The target was the flagellar protein FliT from Coprothermobacter.

Target sequence (possibly a single domain): MEGVDALLKRYSELLDDVIDAISHSDLDKVSKYVLVLQDVITLIAQELEEHPEEKHKHADTVKVIHEKQQKIISLLELQAQDLLREVEETTNTYQARKTYEQNKGIR

Starting binder sequence: MTIHEAVEALLKRLVAEAEAAGDEELAEAYRRQLRRIQALNRQYRNPRRLGKELIRAFIEEDGGEYDEMYEEMLRQ

Predicted structure:
């Protein structure tokens, strides 16, 4: 069984892969990485249960991991904001087309 | 309510309105966007949940040196 240090390193590296996948709009890859992240968290939790002294270690690493997770959340929020703008553009485009067609008798 | 949830709720309403108006071209445009926000919403919830799960694994029952830092992370 890998130790907590190695598991946290693996988790942190997987987060880099998630950030990269989001940056390329590859949400299928994000889904696959999330499943692996879940498995790694299960292993970390098991190791911490068996070796509770490890909970006092790794604070700097956990802080870096948290920062990466906040980055992921921020990137996904930006994509939702971009989609909202697209929805507004769709609405405006169809309303403008409909108004023009009514004014000119065009279908 | 998150932006993801707000955009999803908006799109569900817009799809319903376009369908009721018989505007199938508009309804399909909104349906494509609805599928996109639903996918983003799933991707948003999972990293948040997993991140909190990881932080909670480090918190001591009797209070550890770093528990204040971890508790602050959970609030974010």
């Amino acid at each position: 069984m890998e130790g907590v240090d190695a598991l946290l390193k693996r988790y942190s590296e997987l987060l880099d892969d998630v950030i990269d996948a989001i940056s390329h709009s590859d949400l299928d890859k994000v889904s696959k990485y999330v499943l692996v992240l879940q498995d790694v968290i299960t292993l970390i939790a098991q190791e911490l249960e068996e070796h509770p002294e490890e909970k006092h270690k790794h604070a700097d690493t956990v802080k870096v991991i948290h920062e990466k997770q906040q980055k992921i959340i921020s990137l996904l929020e930006l994509q939702a904001q971009d989609l909202l703008r697209e929805v507004e553009e769709t609405t405006n485009t169809y309303q403008a087309r409909k108004t023009y067609e009514q004014n000119k008798g065009i279908r | 309510m998150t932006i993801h949830e707000a955009v999803e709720a908006l799109l569900k309403r817009l799809v319903a309105e376009a369908e009721a108006a018989g505007d199938e071209e508009l309804a399909e445009a909104y349906r494509r966007q609805l599928r996109r926000i639903q996918a983003l919403n799933r991707q948003y919830r999972n990293p948040r949940r997993l991140g909190k799960e990881l932080i909670r694994a480090f918190i001591e029952e009797d209070g550890g040196e770093y528990d204040e830092m971890y508790e602050e992370m959970l609030r974010q």

All structures and effects on binding are computed estimates, and none has been tested by experiment.

## Design 1: L11F

Leu11, in the binder's first helix, rested against target Val87. With phenylalanine there, computed binding went down sharply, and the starting design remained the incumbent. No reliable pose emerged for the variant, so the cause could not be traced to a contact.

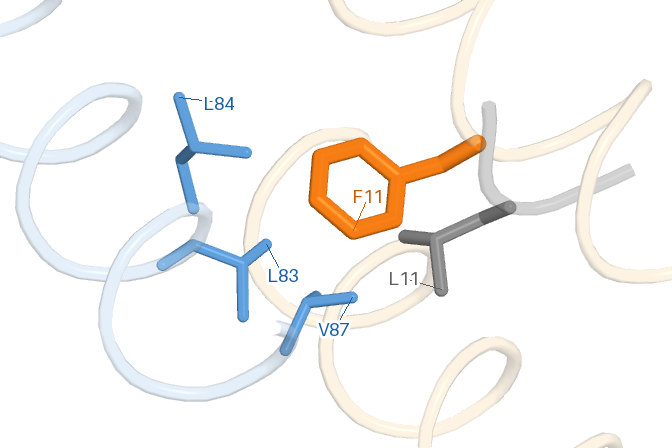
L11F (old side chain gray, new orange), overlaid on the earlier pose, with target Leu83, Leu84 and Val87 in blue. These views use one predicted model apiece and draw its polar contacts as dashes; the discussion ignores those that don't recur across predictions.

## Design 2: L26K+L40F+Q43L

In the binder's second helix, Leu26 touched target Tyr94, and Leu40 touched Leu27 and Gln79. Binder Gln43 lay against target Leu27, Val30 and Leu76 and hydrogen-bonded to Ser31. The design was predicted to bind far worse and was dropped. Lys26 still reached Tyr94 and Phe40 added target Leu83, while Leu43 lost Leu76 and the hydrogen bond. No single substitution could be blamed.

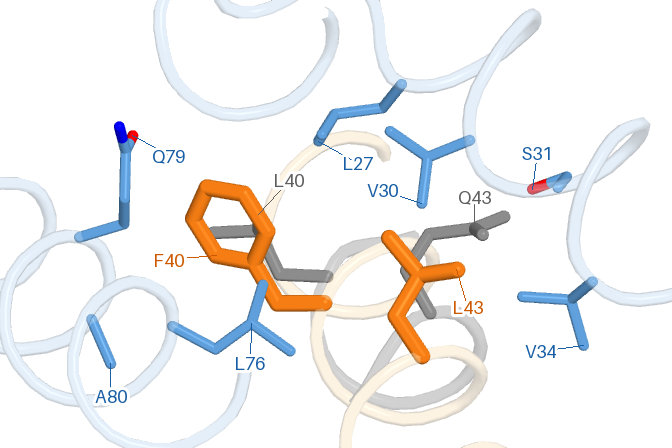
Q43L and L40F with target Leu27, Val30, Ser31, Leu76 and Gln79.

## Design 3: L26V+Y44F+R49L

Along the same helix, Leu26 met target Tyr94, Tyr44 contacted target Ile73, Leu76 and Glu77, and Arg49 bonded to target Gln38. Predicted affinity was about unchanged, so the incumbent stayed. Val26 kept its partner, Phe44 lost Ile73 and tyrosine's hydrogen bond to Glu77, and Leu49 made no lasting contact. Both polar links therefore seemed dispensable.

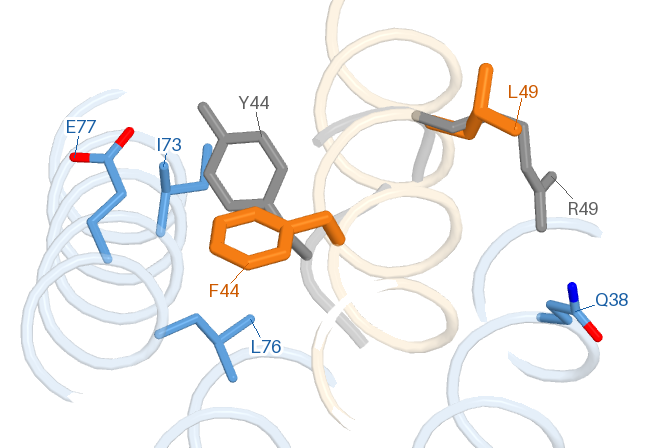
Y44F and R49L with target Gln38, Ile73, Leu76 and Glu77.

## Design 4: P47M

Pro47, within the binder's second helix, touched target Ile72. The methionine variant outperformed the incumbent in silico and replaced it. Met47 kept Ile72, reached target Val18 and formed a backbone hydrogen bond to target Gln69, while binder Leu50 gained target Leu37. The long, flexible side chain probably filled this hydrophobic patch better, and removing proline also freed a backbone amide for bonding.

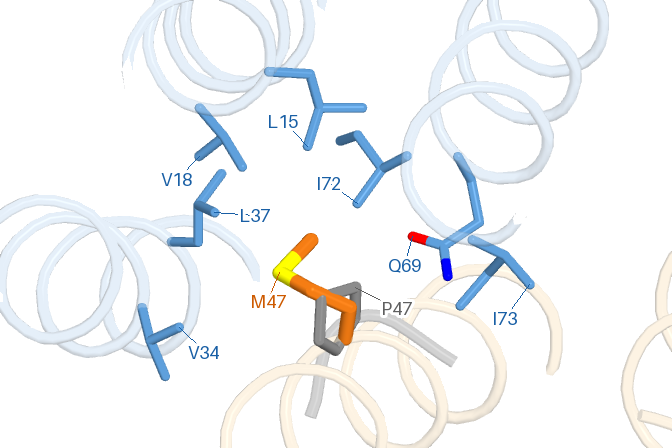
P47M with target Val18, Leu37, Gln69 and Ile72.

## Design 5: R36Y

Binder Arg36, in the second helix, leaned on target Leu83 and formed a salt bridge with Glu86. Tyrosine was expected neither to help nor to hurt and was not kept. It retained Leu83, touched target Leu27 and hydrogen-bonded to Gln79, perhaps offsetting the lost charge pair.

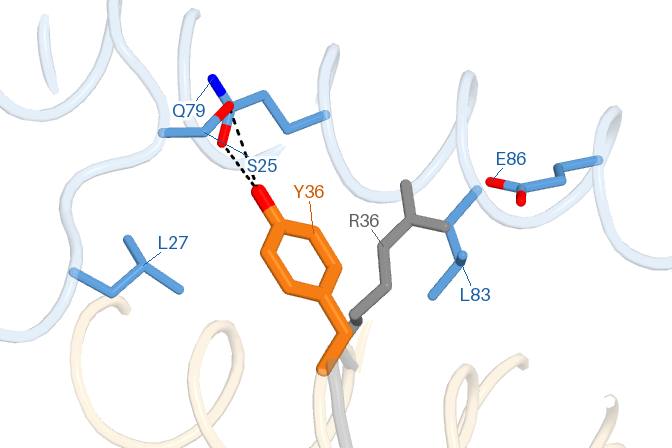
R36Y with target Leu27, Gln79, Leu83 and Glu86.

## Design 6: Q43W

In the incumbent, Gln43 touched target Leu27 and Val30 and bonded to Ser31. With tryptophan, computed binding held level, and the incumbent stood. The large ring gave up Ser31 but added target Val18, Ile22, Lys29, Tyr33 and Leu76. The contacts did not explain why broader packing brought no gain.

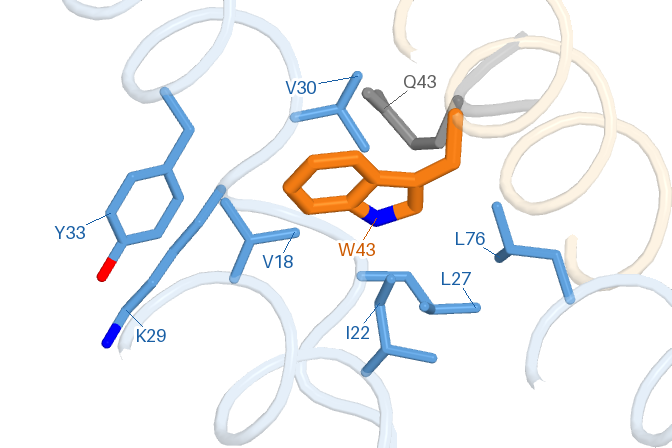
Q43W with target Val18, Ile22, Leu27, Val30, Tyr33 and Leu76.

## Design 7: Y30P

Tyr30, in the binder's second helix, covered target Thr90 and hydrogen-bonded to Thr91. The proline variant was predicted to bind about as well and was set aside. Pro30 had no persistent partner, but new contacts from binder Leu10 to target Val87 and binder Gln33 to target Glu86 may have compensated.

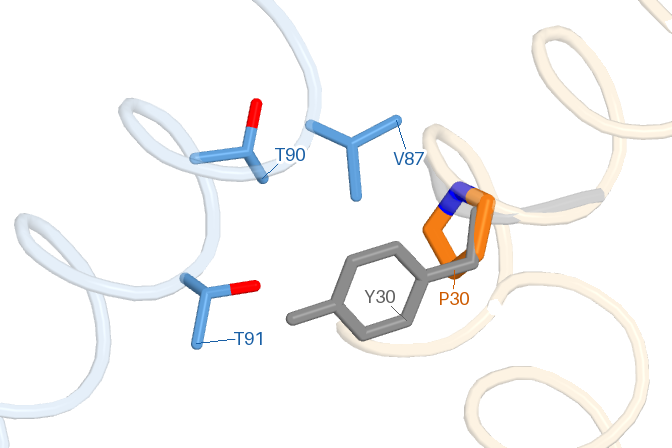
Y30P with target Val87, Thr90 and Thr91.

## Design 8: Y66F

Binder loop residue Tyr66 lay on target Ala59 and Val62 and bonded to the backbone of Lys55 and Ala59. Phenylalanine left predicted affinity similar, and the incumbent stayed. The ring kept its packing without the hydrogen bonds, suggesting that the hydroxyl contributed little.

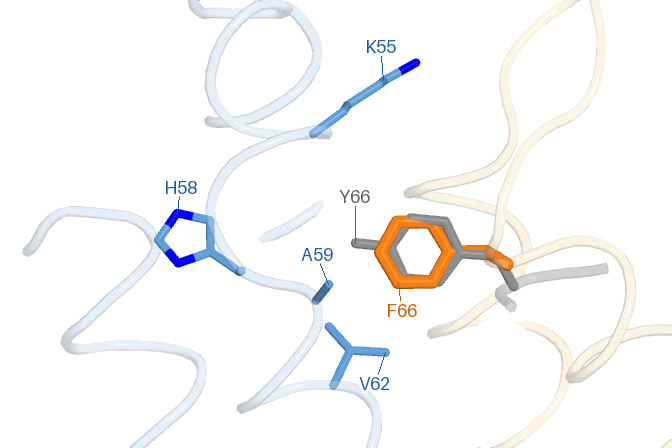
Y66F with target Lys55, Ala59 and Val62.

## Design 9: I3S+R36H+E72S

Ile3, in the binder's first helix, touched target Glu77 and Ala80. Arg36 met target Leu83 and Glu86, and third-helix Glu72 bonded to target His66. The design matched the incumbent in silico and was not adopted. Ser3 only grazed Glu77, His36 kept just Leu83, and Ser72 lost contact, so the original interactions appeared nonessential.

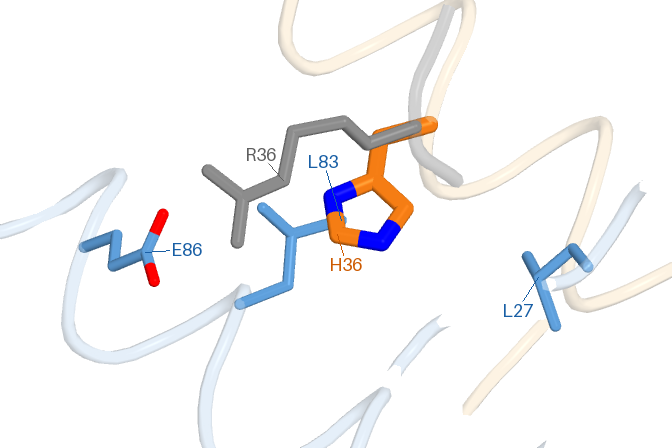
R36H with target Leu27, Leu83 and Glu86.

## Design 10: R36W+R48W+G51S

Binder Arg36 contacted target Leu83 and Glu86. Further along its helix, Arg48 brushed target Gln69 and Ile73, and Gly51 brushed Tyr11 and Gln69. Computed binding scarcely moved, leaving the incumbent in place. Trp36 lay on target Ser25, Leu27 and Leu83, Trp48 on target Gln70 and Ile73, and Ser51 remained marginal. Losing the salt bridge and Met47's backbone bond may have cancelled the added packing.

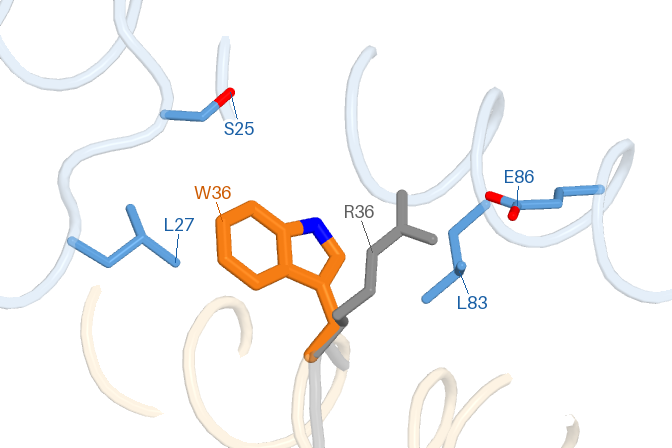
R36W with target Ser25, Leu27, Leu83 and Glu86.

## Design 11: F58Y

Phe58, late in the binder's second helix, sat among target Leu8, Ile44, Leu48, Lys55 and Val62. Tyrosine was expected to make little difference and was not retained. It kept all but Ile44 and gained no hydrogen bond, consistent with a mostly hydrophobic pocket that tolerated the hydroxyl.

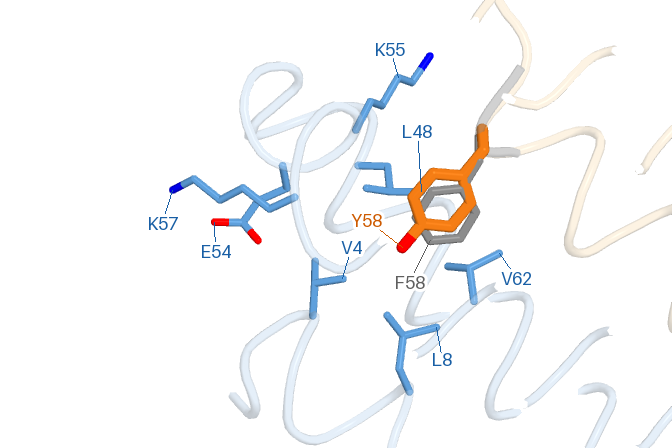
F58Y with target Leu8, Leu48, Lys55 and Val62.

## Design 12: L10V

First-helix binder residue Leu10 only skimmed target Leu84 and Val87. Predicted affinity stayed about the same with valine, and the incumbent held. The shorter side chain made no regular contact, but there had probably been little to lose.

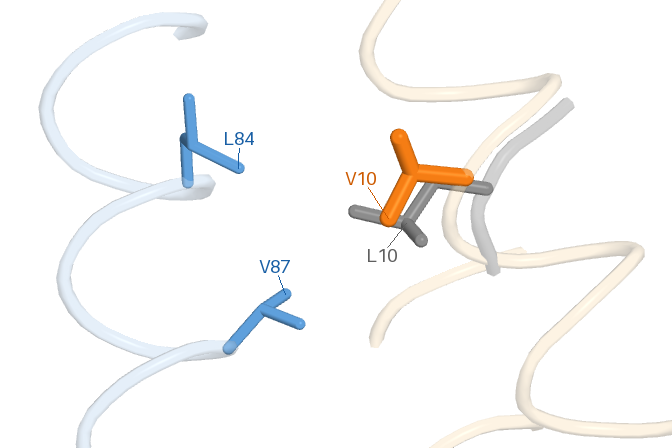
L10V with target Leu84 and Val87.

## Design 13: D23N+Q33H+M69L

Binder loop residue Asp23 touched target Tyr94 and paired with Arg97. Second-helix Gln33 met target Leu83 and Val87 and bonded to Thr90, while third-helix Met69 touched target Val62, Lys63 and His66. The design was predicted to bind comparably and was not kept. Asn23 disengaged and Leu69 retained only His66. His33 preserved glutamine's interactions and added target Glu86, suggesting that either polar side chain could serve.

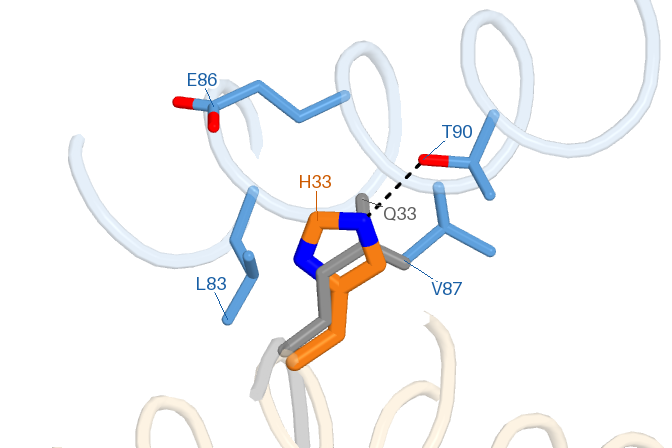
Q33H with target Leu83, Glu86, Val87 and Thr90.

## Design 14: I3L+L50K+E65D

Binder Ile3 touched target Glu77 and Ala80, second-helix Leu50 lay across target Val34, Leu37, Gln38 and Ile41, and loop residue Glu65 grazed target Ala59. Computed binding was essentially flat, so the incumbent remained. Leu3 shifted to target Ala80 and Gln81, and Asp65 lost touch. Lys50 gave up Val34 and Leu37 but hydrogen-bonded to Gln38, possibly an even trade.

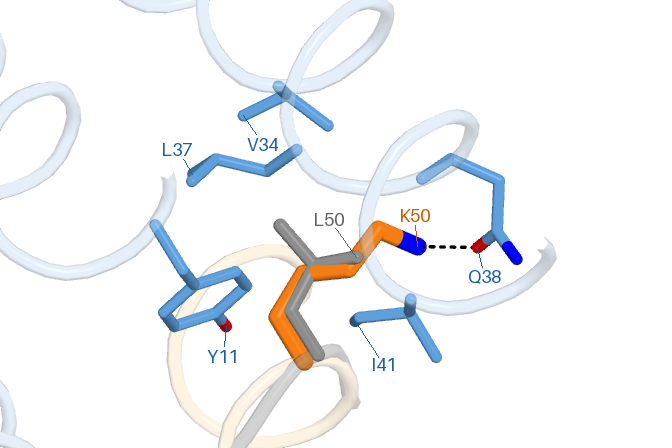
L50K with target Val34, Leu37, Gln38 and Ile41.

## Design 15: L11F+E25D+E72R

Binder Leu11 rested on target Val87, second-helix Glu25 paired with target Arg97, and Glu72 bonded to target His66. The combination performed on a par with the incumbent in silico and was passed over. Phe11 spread over target Leu83, Leu84 and Val87, Asp25 touched target Tyr94, and Arg72 lost contact. The ring evidently could fit in this background, leaving the steep predicted loss in design 1 unexplained.

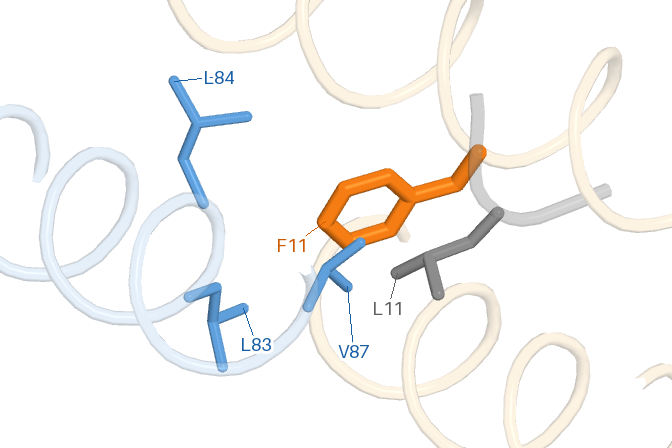
L11F with target Leu83, Leu84 and Val87.

## Design 16: I3V+I37M+E72D

Binder Ile3 met target Glu77 and Ala80, second-helix Ile37 met target Ala80 and Leu83, and Glu72 bonded to target His66. The substitutions were expected to have little net effect and were not carried forward. Val3 and Asp72 fell out of contact. Met37 kept isoleucine's partners, suggesting that either hydrophobic shape fitted.

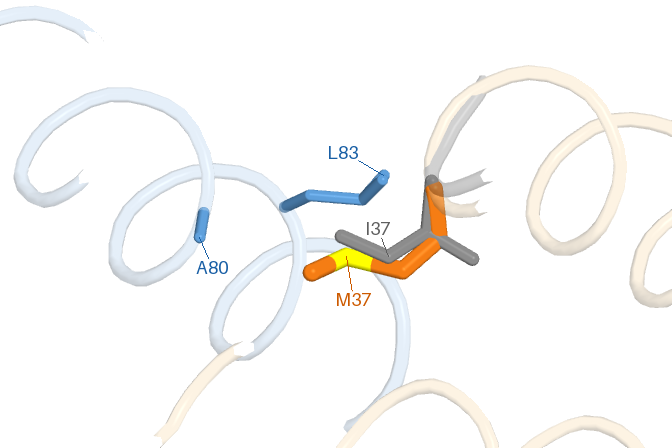
I37M with target Ala80 and Leu83.

## Design 17: H4L+A29K+A57L

His4, in the binder's first helix, touched target Leu76, Glu77 and Ala80 and bonded to the Leu76 backbone. In the second helix, Ala29 brushed target Thr90 and Ala57 touched target Ala45. Predicted affinity increased, and this design became the incumbent. Leu4 kept Glu77 and Ala80, Lys29 settled against Thr90, and Leu57 extended to target Ile44. Longer side chains in place of the alanines may have filled gaps, although no substitution was tested alone.

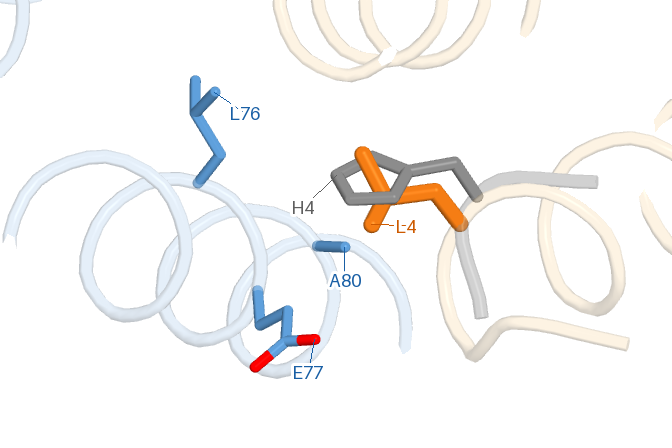
H4L with target Leu76, Glu77 and Ala80.

## Design 18: R36N

Binder Arg36 still touched target Leu83 and paired with Glu86. With asparagine, computed binding was much the same, and the incumbent was retained. Asn36 merely grazed Leu83, while binder Gln33 picked up Glu86. As with the other substitutions here, the salt bridge appeared optional.

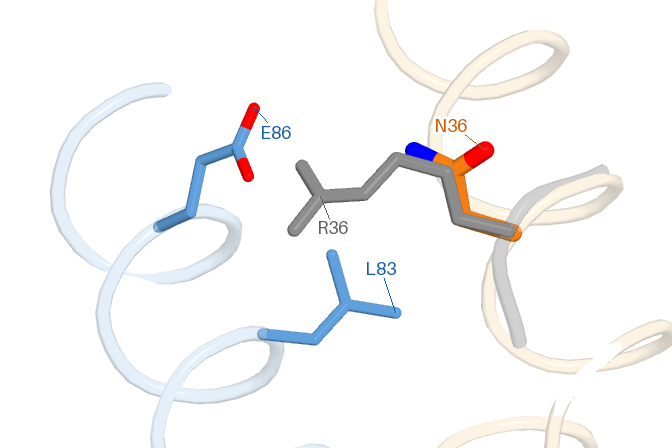
R36N with target Leu83 and Glu86.

## What the predictions favored

The best design was design 17, carrying H4L+A29K+P47M+A57L, and it was predicted to bind far better than the starting binder.

Final sequence: MTILEAVEALLKRLVAEAEAAGDEELAEKYRRQLRRIQALNRQYRNMRRLGKELIRLFIEEDGGEYDEMYEEMLRQ

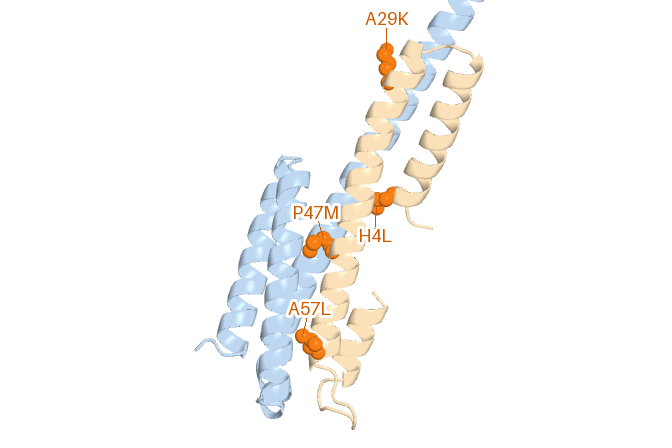
The final complex, with the target pale blue, the binder pale orange and the substituted side chains as orange spheres.

The binder's second helix carried most of the modeled interface. The predictions favored a long hydrophobic residue over proline at binder position 47, facing target Leu37 and Ile72. They also favored Leu57 against target Ile44 and Ala45, though only as tested alongside Leu4 and Lys29. An aromatic ring at 58 suited the pocket around target Leu8, Leu48 and Val62. Binder Leu54, never varied, covered target Tyr11, Ile41 and Ile65. Position 37 accepted isoleucine or methionine beside target Ala80 and Leu83, and position 33 accepted glutamine or histidine as a partner for target Thr90.

Polar links from binder positions 23, 25, 30, 36, 44, 49, 66 and 72 could be lost with little predicted cost, and tryptophans at 36, 43 and 48 brought no gain in the designs tried. The predictions argued against L26K+L40F+Q43L as a set and for caution with phenylalanine at 11, whose effect depended on the rest of the sequence.